Designing a nanobody against a putative phage head-tail adaptor

This site on a putative phage head-tail adaptor poses a mixed chemical problem. Its strands offer backbone groups for hydrogen bonding, while across these strands and the nearby helices, hydrophobic side chains lie among acids and lysines. A binder must cover the oily surface without stranding charged groups away from water or a partner.

Target sequence: MAECRLNERIIIEELAIIQNSNGFEEEKWHEYYRCWSSFKKVKGSKFIAAKADNAENIVTFTIRYCNKVKILLDIEAINKFRINFKGHYYKLEYVDDYDQGHEWVDLKAKIIS

Starting nanobody (VHH): EVQLLESGGGLVQPGGSLRLSCAASGFTFDFYFMSWVRQAPGKGPEWVSGIHRDGDTTYYARSVEGRFTISRDNSKNTLYLQMNSLRAEDTAVYYCAKGQLGLISTSVRYVDHRGQGTLVTVSS

The two are predicted to dock like this:
């Protein structure tokens, strides 16, 4: 995309496992990076998407590349982050920095039911 | 290869201070939550303190809160622990500990690697 309209605010949240006063571990999600994005729902070939049960539920958040998103490019890291968009949470499936151009990054995600 | 090299331990009197350092290499230091873990003689490991990747958010065990200060310098790949008002019960081997990628945790269960340790002895 030569020009991307970044009109949707998102919060990328990171996972914390904090031991509470009872000694039990609690999962908590903390704001990692708040940014503007372009939001798209399922696109592309419906024929291929119809063969995959969850393919039509993938959304794309396009954001500008920056140092904060570098960690998300590592496949080991992506399940430690999620996207909060308008109070709904999205599990990251993969992150694409097209041709490693360091301009735009696609965050491919599914809504968490 | 992940390497974590602790230094700064020694013998100190109660009420004294020490500053521990940990030189890190073999991984992208500023991607990881970093911690100090200690192990007193005959005891299991105890998580002491941790610090977020960017250095802004810090976590402390109740036993050390208000006396210890964790910090990091990401440009030098170095983790620090300033220990003030030391007590006999702080006597332990102190380990620099690397967390799992992308995870914040205050539990020894999620330590990925630790160093060789540096001995701190608090005794009159």
């Amino acid at each position: 995309m030569a020009e991307c309209r970044l009109n949707e605010r998102i919060i990328i949240e990171e996972l914390a496992i904090i031991q509470n006063s009872n000694g039990f571990e609690e999962e908590k999600w903390h704001e990692y990076y708040r940014c503007w994005s372009s939001f798209k729902k399922v696109k592309g070939s419906k024929f291929i998407a119809a063969k995959a049960d969850n393919a039509e539920n993938i959304v794309t958040f396009t954001i500008r590349y920056c140092n904060k998103v570098k960690i998300l490019l590592d496949i080991e890291a992506i399940n430690k982050f999620r996207i909060n968009f308008k109070g709904h949470y999205y599990k990251l499936e993969y992150v694409d920095d097209y041709d490693q151009g360091h301009e735009w990054v696609d965050l491919k995600a599914k809504i968490i039911s | 290869e992940v390497q974590l090299l602790e230094s700064g331990g020694g013998l100190v009197q109660p009420g004294g201070s020490l500053r521990l350092s940990c030189a890190a290499s073999g991984f992208t230091f500023d991607f990881y939550f970093m911690s100090w873990v200690r192990q007193a003689p005959g005891k299991g490991p105890e998580w002491v303190s941790g610090i977020h990747r960017d250095g802004d958010t810090t976590y402390y065990a109740r036993s050390v809160e208000g006396r210890f200060t964790i910090s990091r310098d990401n440009s030098k790949n170095t983790l620090y622990l300033q220990m003030n008002s030391l007590r006999a019960e702080d006597t332990a081997v102190y380990y620099c500990a690397k967390g799992q990628l992308g995870l914040i945790s205050t539990s020894v269960r999620y330590v990925d690697h630790r160093g060789q340790g540096t001995l701190v002895t608090v005794s009159s």

All structures and binding outcomes here are computed predictions, not laboratory measurements. Residues are numbered sequentially along each chain, not by an antibody scheme.

In the starting model, the binder's CDR3 pairs with the target strand around L15 and I17 and reaches target E25. CDR2 meets target E14, and CDR1 rests on the helix bearing target I71. Each design is made from, and compared with, the best so far, called the reference.

1. How do F31→Y in CDR1 and L101→P and V111→L in CDR3 alter the interaction with the target? Result: The predicted interaction is enhanced, and this design becomes the reference. Binder Y31, with its added hydroxyl, stays on target I71 and trades K70 for D74. Binder P101 gives up leucine's contacts with target I71 and D74, keeps E76 and A77, and gains a backbone hydrogen bond to K80. Position 111 makes no lasting contact either way. Proline may steady the loop, but no single change can be credited.

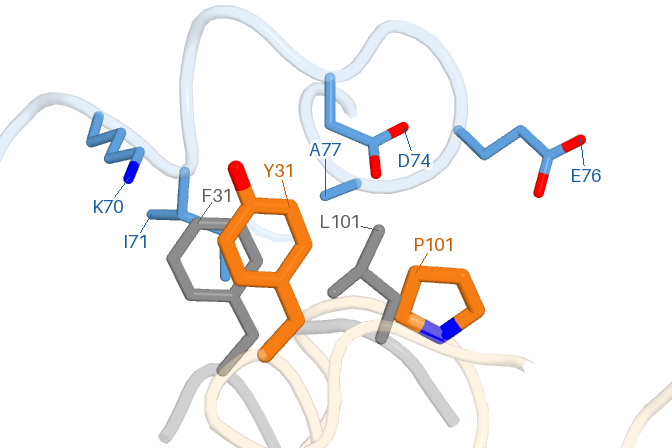
L101→P and F31→Y near target K70, I71, D74, E76 and A77, with old side chains gray, new ones orange and target residues blue. Dashes in these pictures mark polar contacts in a single prediction; the discussion ignores those that don't recur across predictions.

2. What does Q100→Y in CDR3 do to affinity for the target? Result: It leaves predicted affinity about the same, and the reference stands. The glutamine only grazes target K80, and the tyrosine finds no steady partner. An aromatic ring presumably adds little without a surface to lie against.

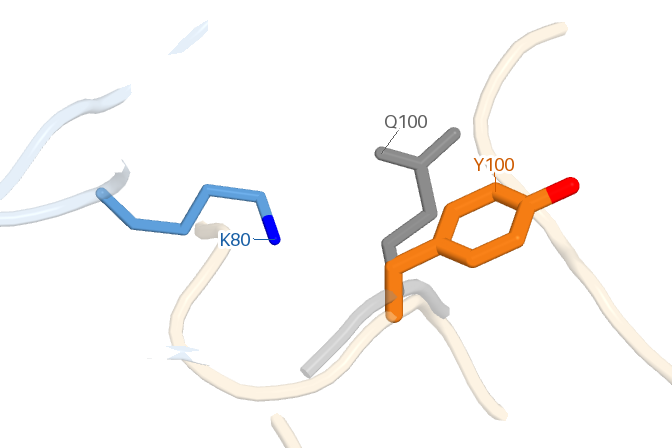
Q100→Y beside target K80.

3. Would G102→Q and Y110→D, both in CDR3, strengthen the binder's grip? Result: No, the modelled grip is far weaker, and both are dropped. In the reference, binder G102 lightly touches target L15, I71, A77, K80 and F81, while binder Y110 lies against target I17 and E25 and hydrogen-bonds to the latter. The variant cannot be placed reliably, so its contacts are unknown. Replacing the ring with an acid beside target E25 could cost packing and add repulsion.

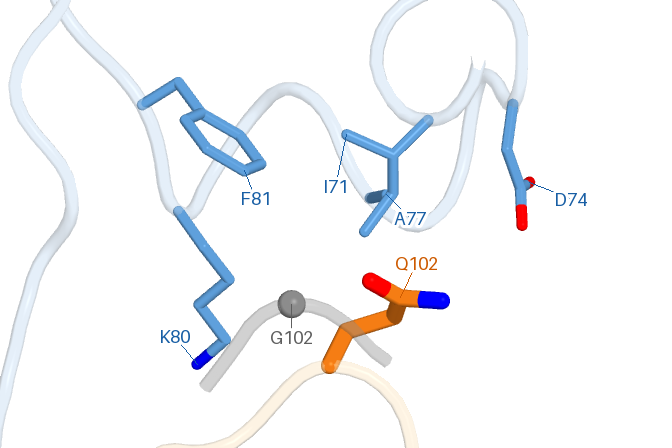
G102→Q among target I71, D74, A77, K80 and F81.

4. Do R53→L in CDR2 and I104→H in CDR3 sacrifice binding strength? Result: Yes, much predicted strength is sacrificed, and the reference stays. Binder L53 still touches target I71 but loses arginine's salt bridge to E14. Binder H104 retains the backbone bonds to target L15 and I17 and the contact with A16, and hydrogen-bonds to E14 where isoleucine packed against it. Elsewhere, binder Y31 and T106 gain target K70 and I18 respectively, while binder P101 loses target E76. The missing charge pair, the more polar residue at 104, or both may be responsible.

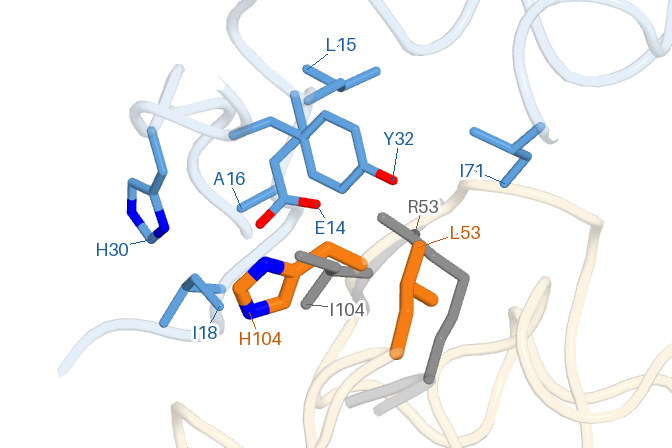
I104→H and R53→L with target E14, L15, A16 and I71.

5. What happens to affinity with I104→F, S105→I and R109→G in CDR3? Result: Predicted affinity falls sharply, and none is kept. In the reference, binder I104 packs against target E14 and A16, binder S105 hydrogen-bonds to the backbone of target I17, and binder R109 forms a salt bridge with target E25. No dependable arrangement emerges for the variant. With several attachments altered at once, the blame cannot be divided.

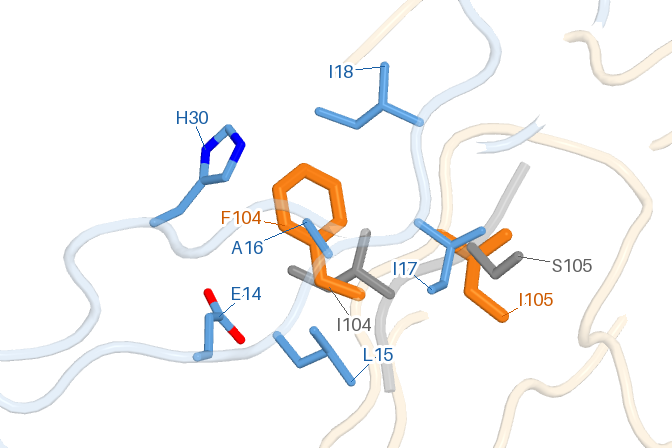
I104→F and S105→I along target E14 to I18, with target H30.

6. Would you expect H52→Y in CDR2, with G102→A and R109→G in CDR3, to loosen the binder's hold? Result: Yes, the computed hold loosens, so the reference is retained. Binder Y52 preserves histidine's hydrogen bond to target E14 and reaches H30, and binder A102 settles against target A77, K80 and F81. However, G109 forfeits the salt bridge to target E25, and binder Y31, R53 and P101 lose target D74, I71 and E76 respectively. These losses plausibly outweigh the new packing.

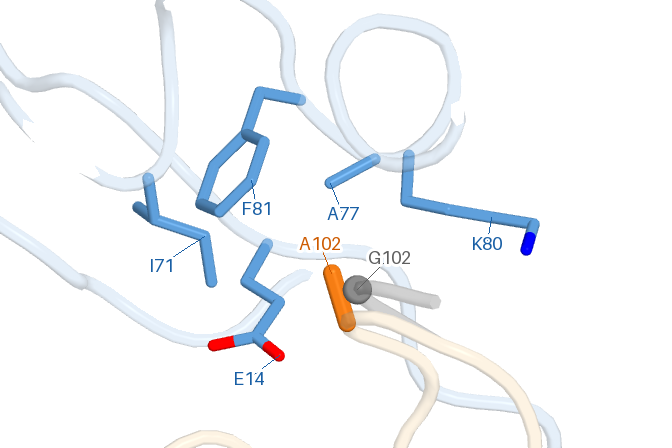
G102→A with target I71, A77, K80 and F81.

7. How do Y31→F in CDR1 and I104→R and T106→W in CDR3 alter the interaction? Result: The predicted interaction is greatly diminished, and the changes are discarded. Reverting position 31 removes a hydroxyl from the ring that meets target I71 and D74. In the reference, binder I104 and T106 hydrogen-bond to the target backbone at L15, I17 and Q19. Both are beta-branched, a shape that favors extended strands, so replacing them may unsettle the pairing. The variant's placement is too uncertain to confirm this.

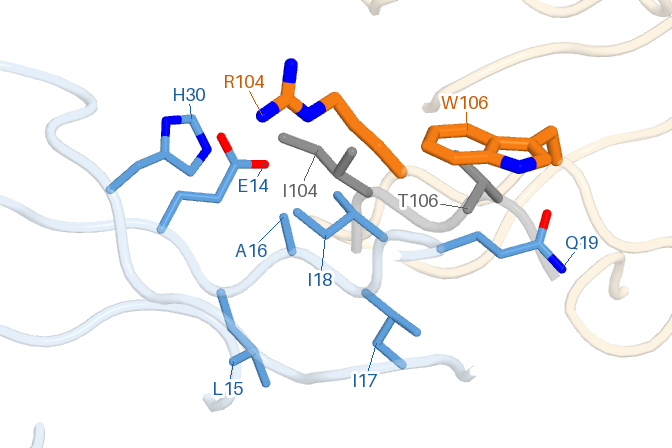
I104→R and T106→W along target E14 to Q19.

8. What does I104→Y alone do to affinity? Result: It lowers predicted affinity steeply, and isoleucine stays. The tyrosine keeps the backbone bonds to target L15 and I17, still packs against E14 and A16, and adds I18, so the contacts do not explain the loss. This isolated change does show that the side chain matters. A need for isoleucine's compact, beta-branched shape would also fit the designs with histidine, phenylalanine and arginine here.

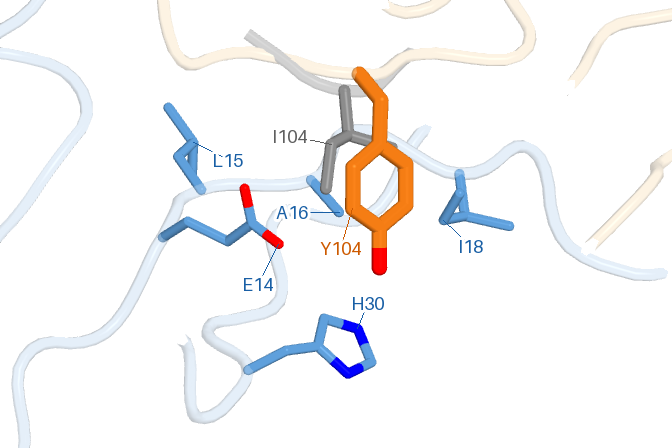
I104→Y with target E14, L15, A16, I18 and H30.

9. Would Y59→I in CDR2, with G102→W and I104→M in CDR3, strengthen the grip? Result: No, the predicted grip weakens greatly, and the reference holds. Binder Y59 only brushes target I18 in the reference, G102 makes light contacts, and I104 sits on the target strand. The variant has no trustworthy bound position. Methionine is hydrophobic but flexible and unbranched, which may suit position 104 poorly, although the other changes could also contribute.

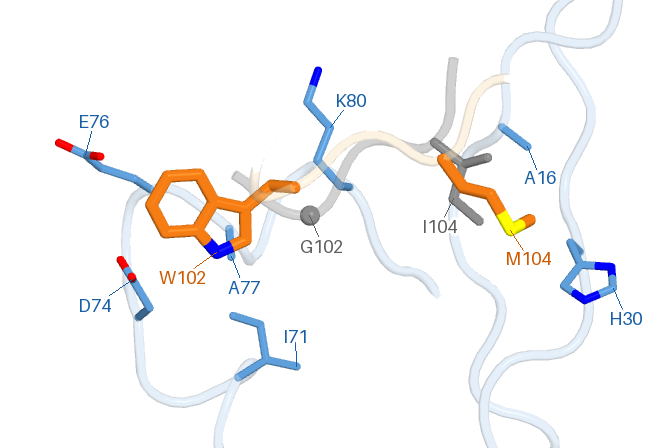
I104→M and G102→W with target A16, H30, I71, D74, E76, A77 and K80.

10. Do R53→M in CDR2 and G102→Y and S105→H in CDR3 sacrifice binding strength? Result: No, predicted strength is roughly preserved, though the reference is not replaced. Binder Y102 packs across target I71, D74, E76, A77, K80 and F81 and hydrogen-bonds to D74. Meanwhile, M53 loses the salt bridge to target E14, H105 loses the hydrogen bond to target I17, and binder Y31 and P101 shed packing contacts. Gains and losses may cancel. A large side chain can evidently fit at 102, at least in this combination.

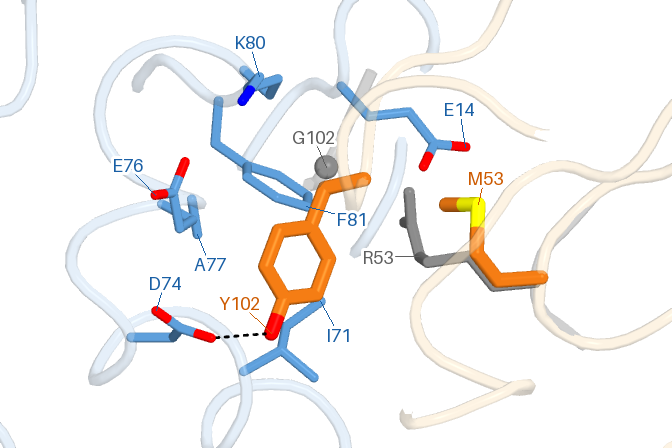
G102→Y and R53→M with target E14, I71, D74, E76, A77, K80 and F81.

11. What happens to affinity with G102→K and Y110→D in CDR3? Result: Predicted affinity is severely reduced, and neither is adopted. The complex cannot be modelled with confidence. As in design 3, aspartate replaces the ring that covers target I17 and bonds to E25, making it a shared suspect. Lysine at 102 might also be repelled by target K80, so the cause remains open.

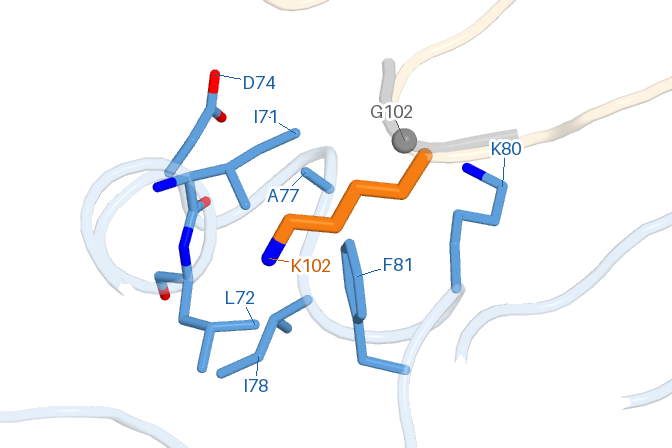
G102→K, laid onto the earlier design's pose, near target I71, D74, A77, K80 and F81.

12. Would you expect D54→H and Y59→W in CDR2 to loosen the hold? Result: No, the modelled hold tightens, and this design becomes the reference. Binder D54 has no stable contact, whereas H54 rests against target Y32. Binder W59, like the tyrosine, only skims target I18. Binder R53 gains target F81, while binder Y110 loses its hydrogen bond to target E25. A ring probably suits the target's tyrosine better than a carboxylate does, but the two changes are not tested separately.

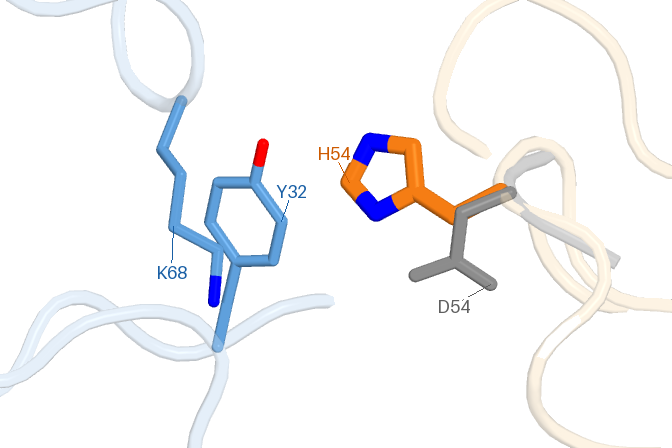
D54→H beside target Y32 and K68.

13. How does S105→W in CDR3 alter the interaction? Result: The predicted interaction is enhanced, and W105 joins the reference. Serine's hydrogen bond to the backbone of target I17 disappears, and tryptophan makes only glancing contact with that residue. Binder Y110 regains its hydrogen bond to target E25. The local contacts do not explain the gain, which may arise indirectly through loop shape.

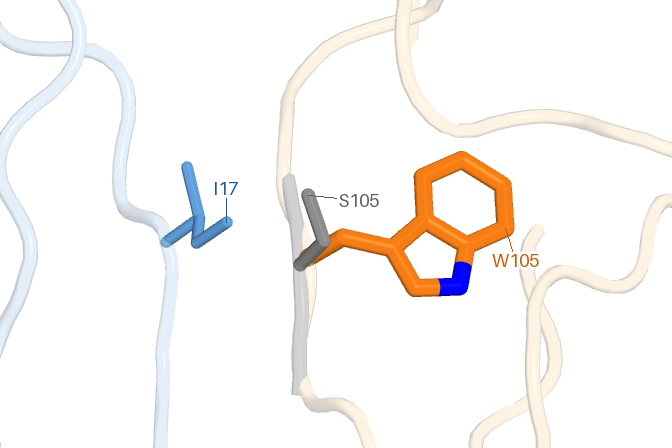
S105→W beside target I17.

14. What do G102→W, T106→Y and R109→N in CDR3 do to affinity? Result: They lower predicted affinity greatly and are set aside. In the reference, binder G102 lies lightly against the target near F81, T106 bonds to the backbone of target I17 and Q19, and R109 pairs with target E25. The variant yields no reliable geometry. Neutral asparagine cannot form that salt bridge, and two added rings may distort the loop.

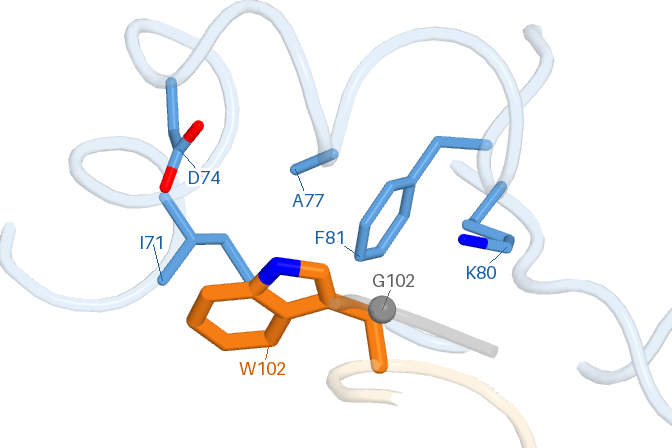
G102→W among target I71, D74, A77, K80 and F81.

15. Would Y31→R in CDR1, with Q100→W and S107→H in CDR3, strengthen the grip? Result: No, the computed grip is much weaker, and the reference is unchanged. There, binder Y31 covers target I71 and D74, Q100 scarcely meets target K80, and S107 tucks against target Q19 and E25, hydrogen-bonding to E25. The variant's contacts cannot be established. Because position 100 tolerates tyrosine, losing the ring at 31 or crowding 107 seems the likelier cause.

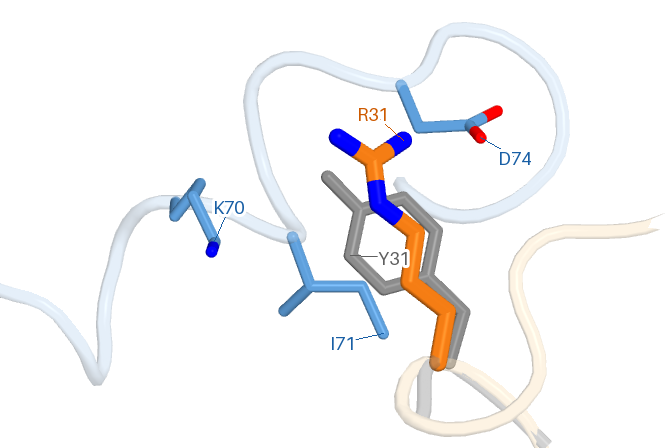
Y31→R, laid onto the earlier design's pose, near target K70, I71 and D74.

16. Does H52→N in CDR2 sacrifice binding strength? Result: Yes, predicted strength drops heavily, and histidine is kept. Binder H52 hydrogen-bonds to target E14, while N52 makes no persistent contact. Binder R53 also loses target F81, and binder S107 and R109 lose their packing against target E25. Asparagine may be too short to reach E14, since the longer tyrosine in design 6 keeps the bond.

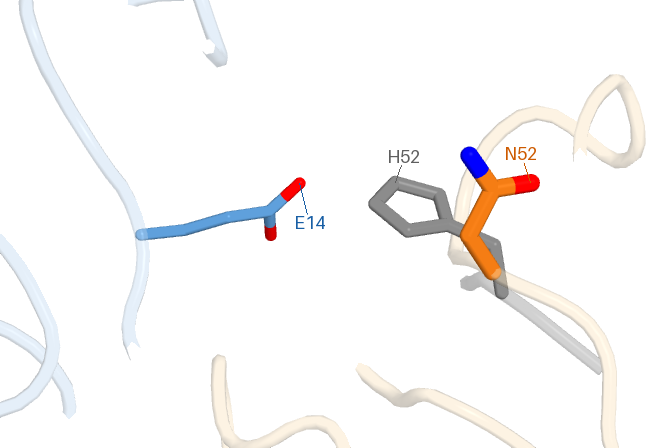
H52→N beside target E14.

The best overall is design 13, which carries F31→Y, D54→H, Y59→W, L101→P, S105→W and V111→L. It is predicted to bind far better than the starting nanobody, and its interface is modelled with confidence.

Final sequence: EVQLLESGGGLVQPGGSLRLSCAASGFTFDYYFMSWVRQAPGKGPEWVSGIHRHGDTTWYARSVEGRFTISRDNSKNTLYLQMNSLRAEDTAVYYCAKGQPGLIWTSVRYLDHRGQGTLVTVSS

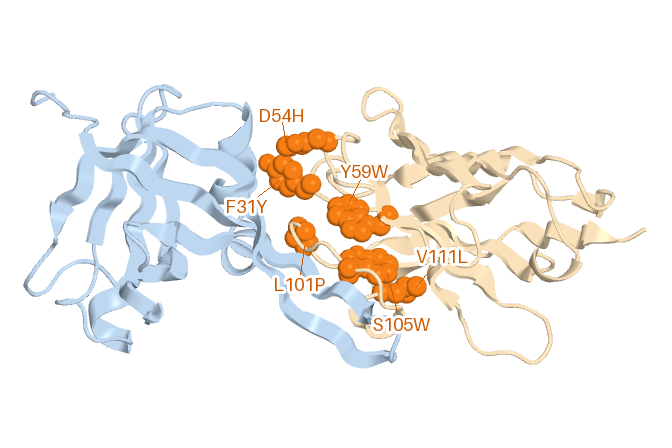
The whole final complex, with the target pale blue, the binder pale orange and side chains that differ from the start as orange spheres.

The predictions favor a binder whose CDR3 pairs with the target strand from L15 to Q19, using beta-branched I104 and T106, with hydrophobic L103 alongside. They also favor partners for both target glutamates: binder H52 and R53 give E14 a hydrogen bond and a positive charge, while binder S107, R109 and Y110 do the same for E25. Single changes support I104 and H52 directly, whereas the case for the others rests on contacts and, except for L103, combined changes.

Around this core, the predictions favor binder Y31 and P101 against the target's helical region, a histidine at 54 against target Y32 and K68, and tryptophan at 105. They argue against replacing I104, even with a ring that makes more contacts, and against shortening H52 to asparagine. More tentatively, they discourage bulky rings at 106, removing the positive charge at 109, and placing an acid at 110 beside target E25.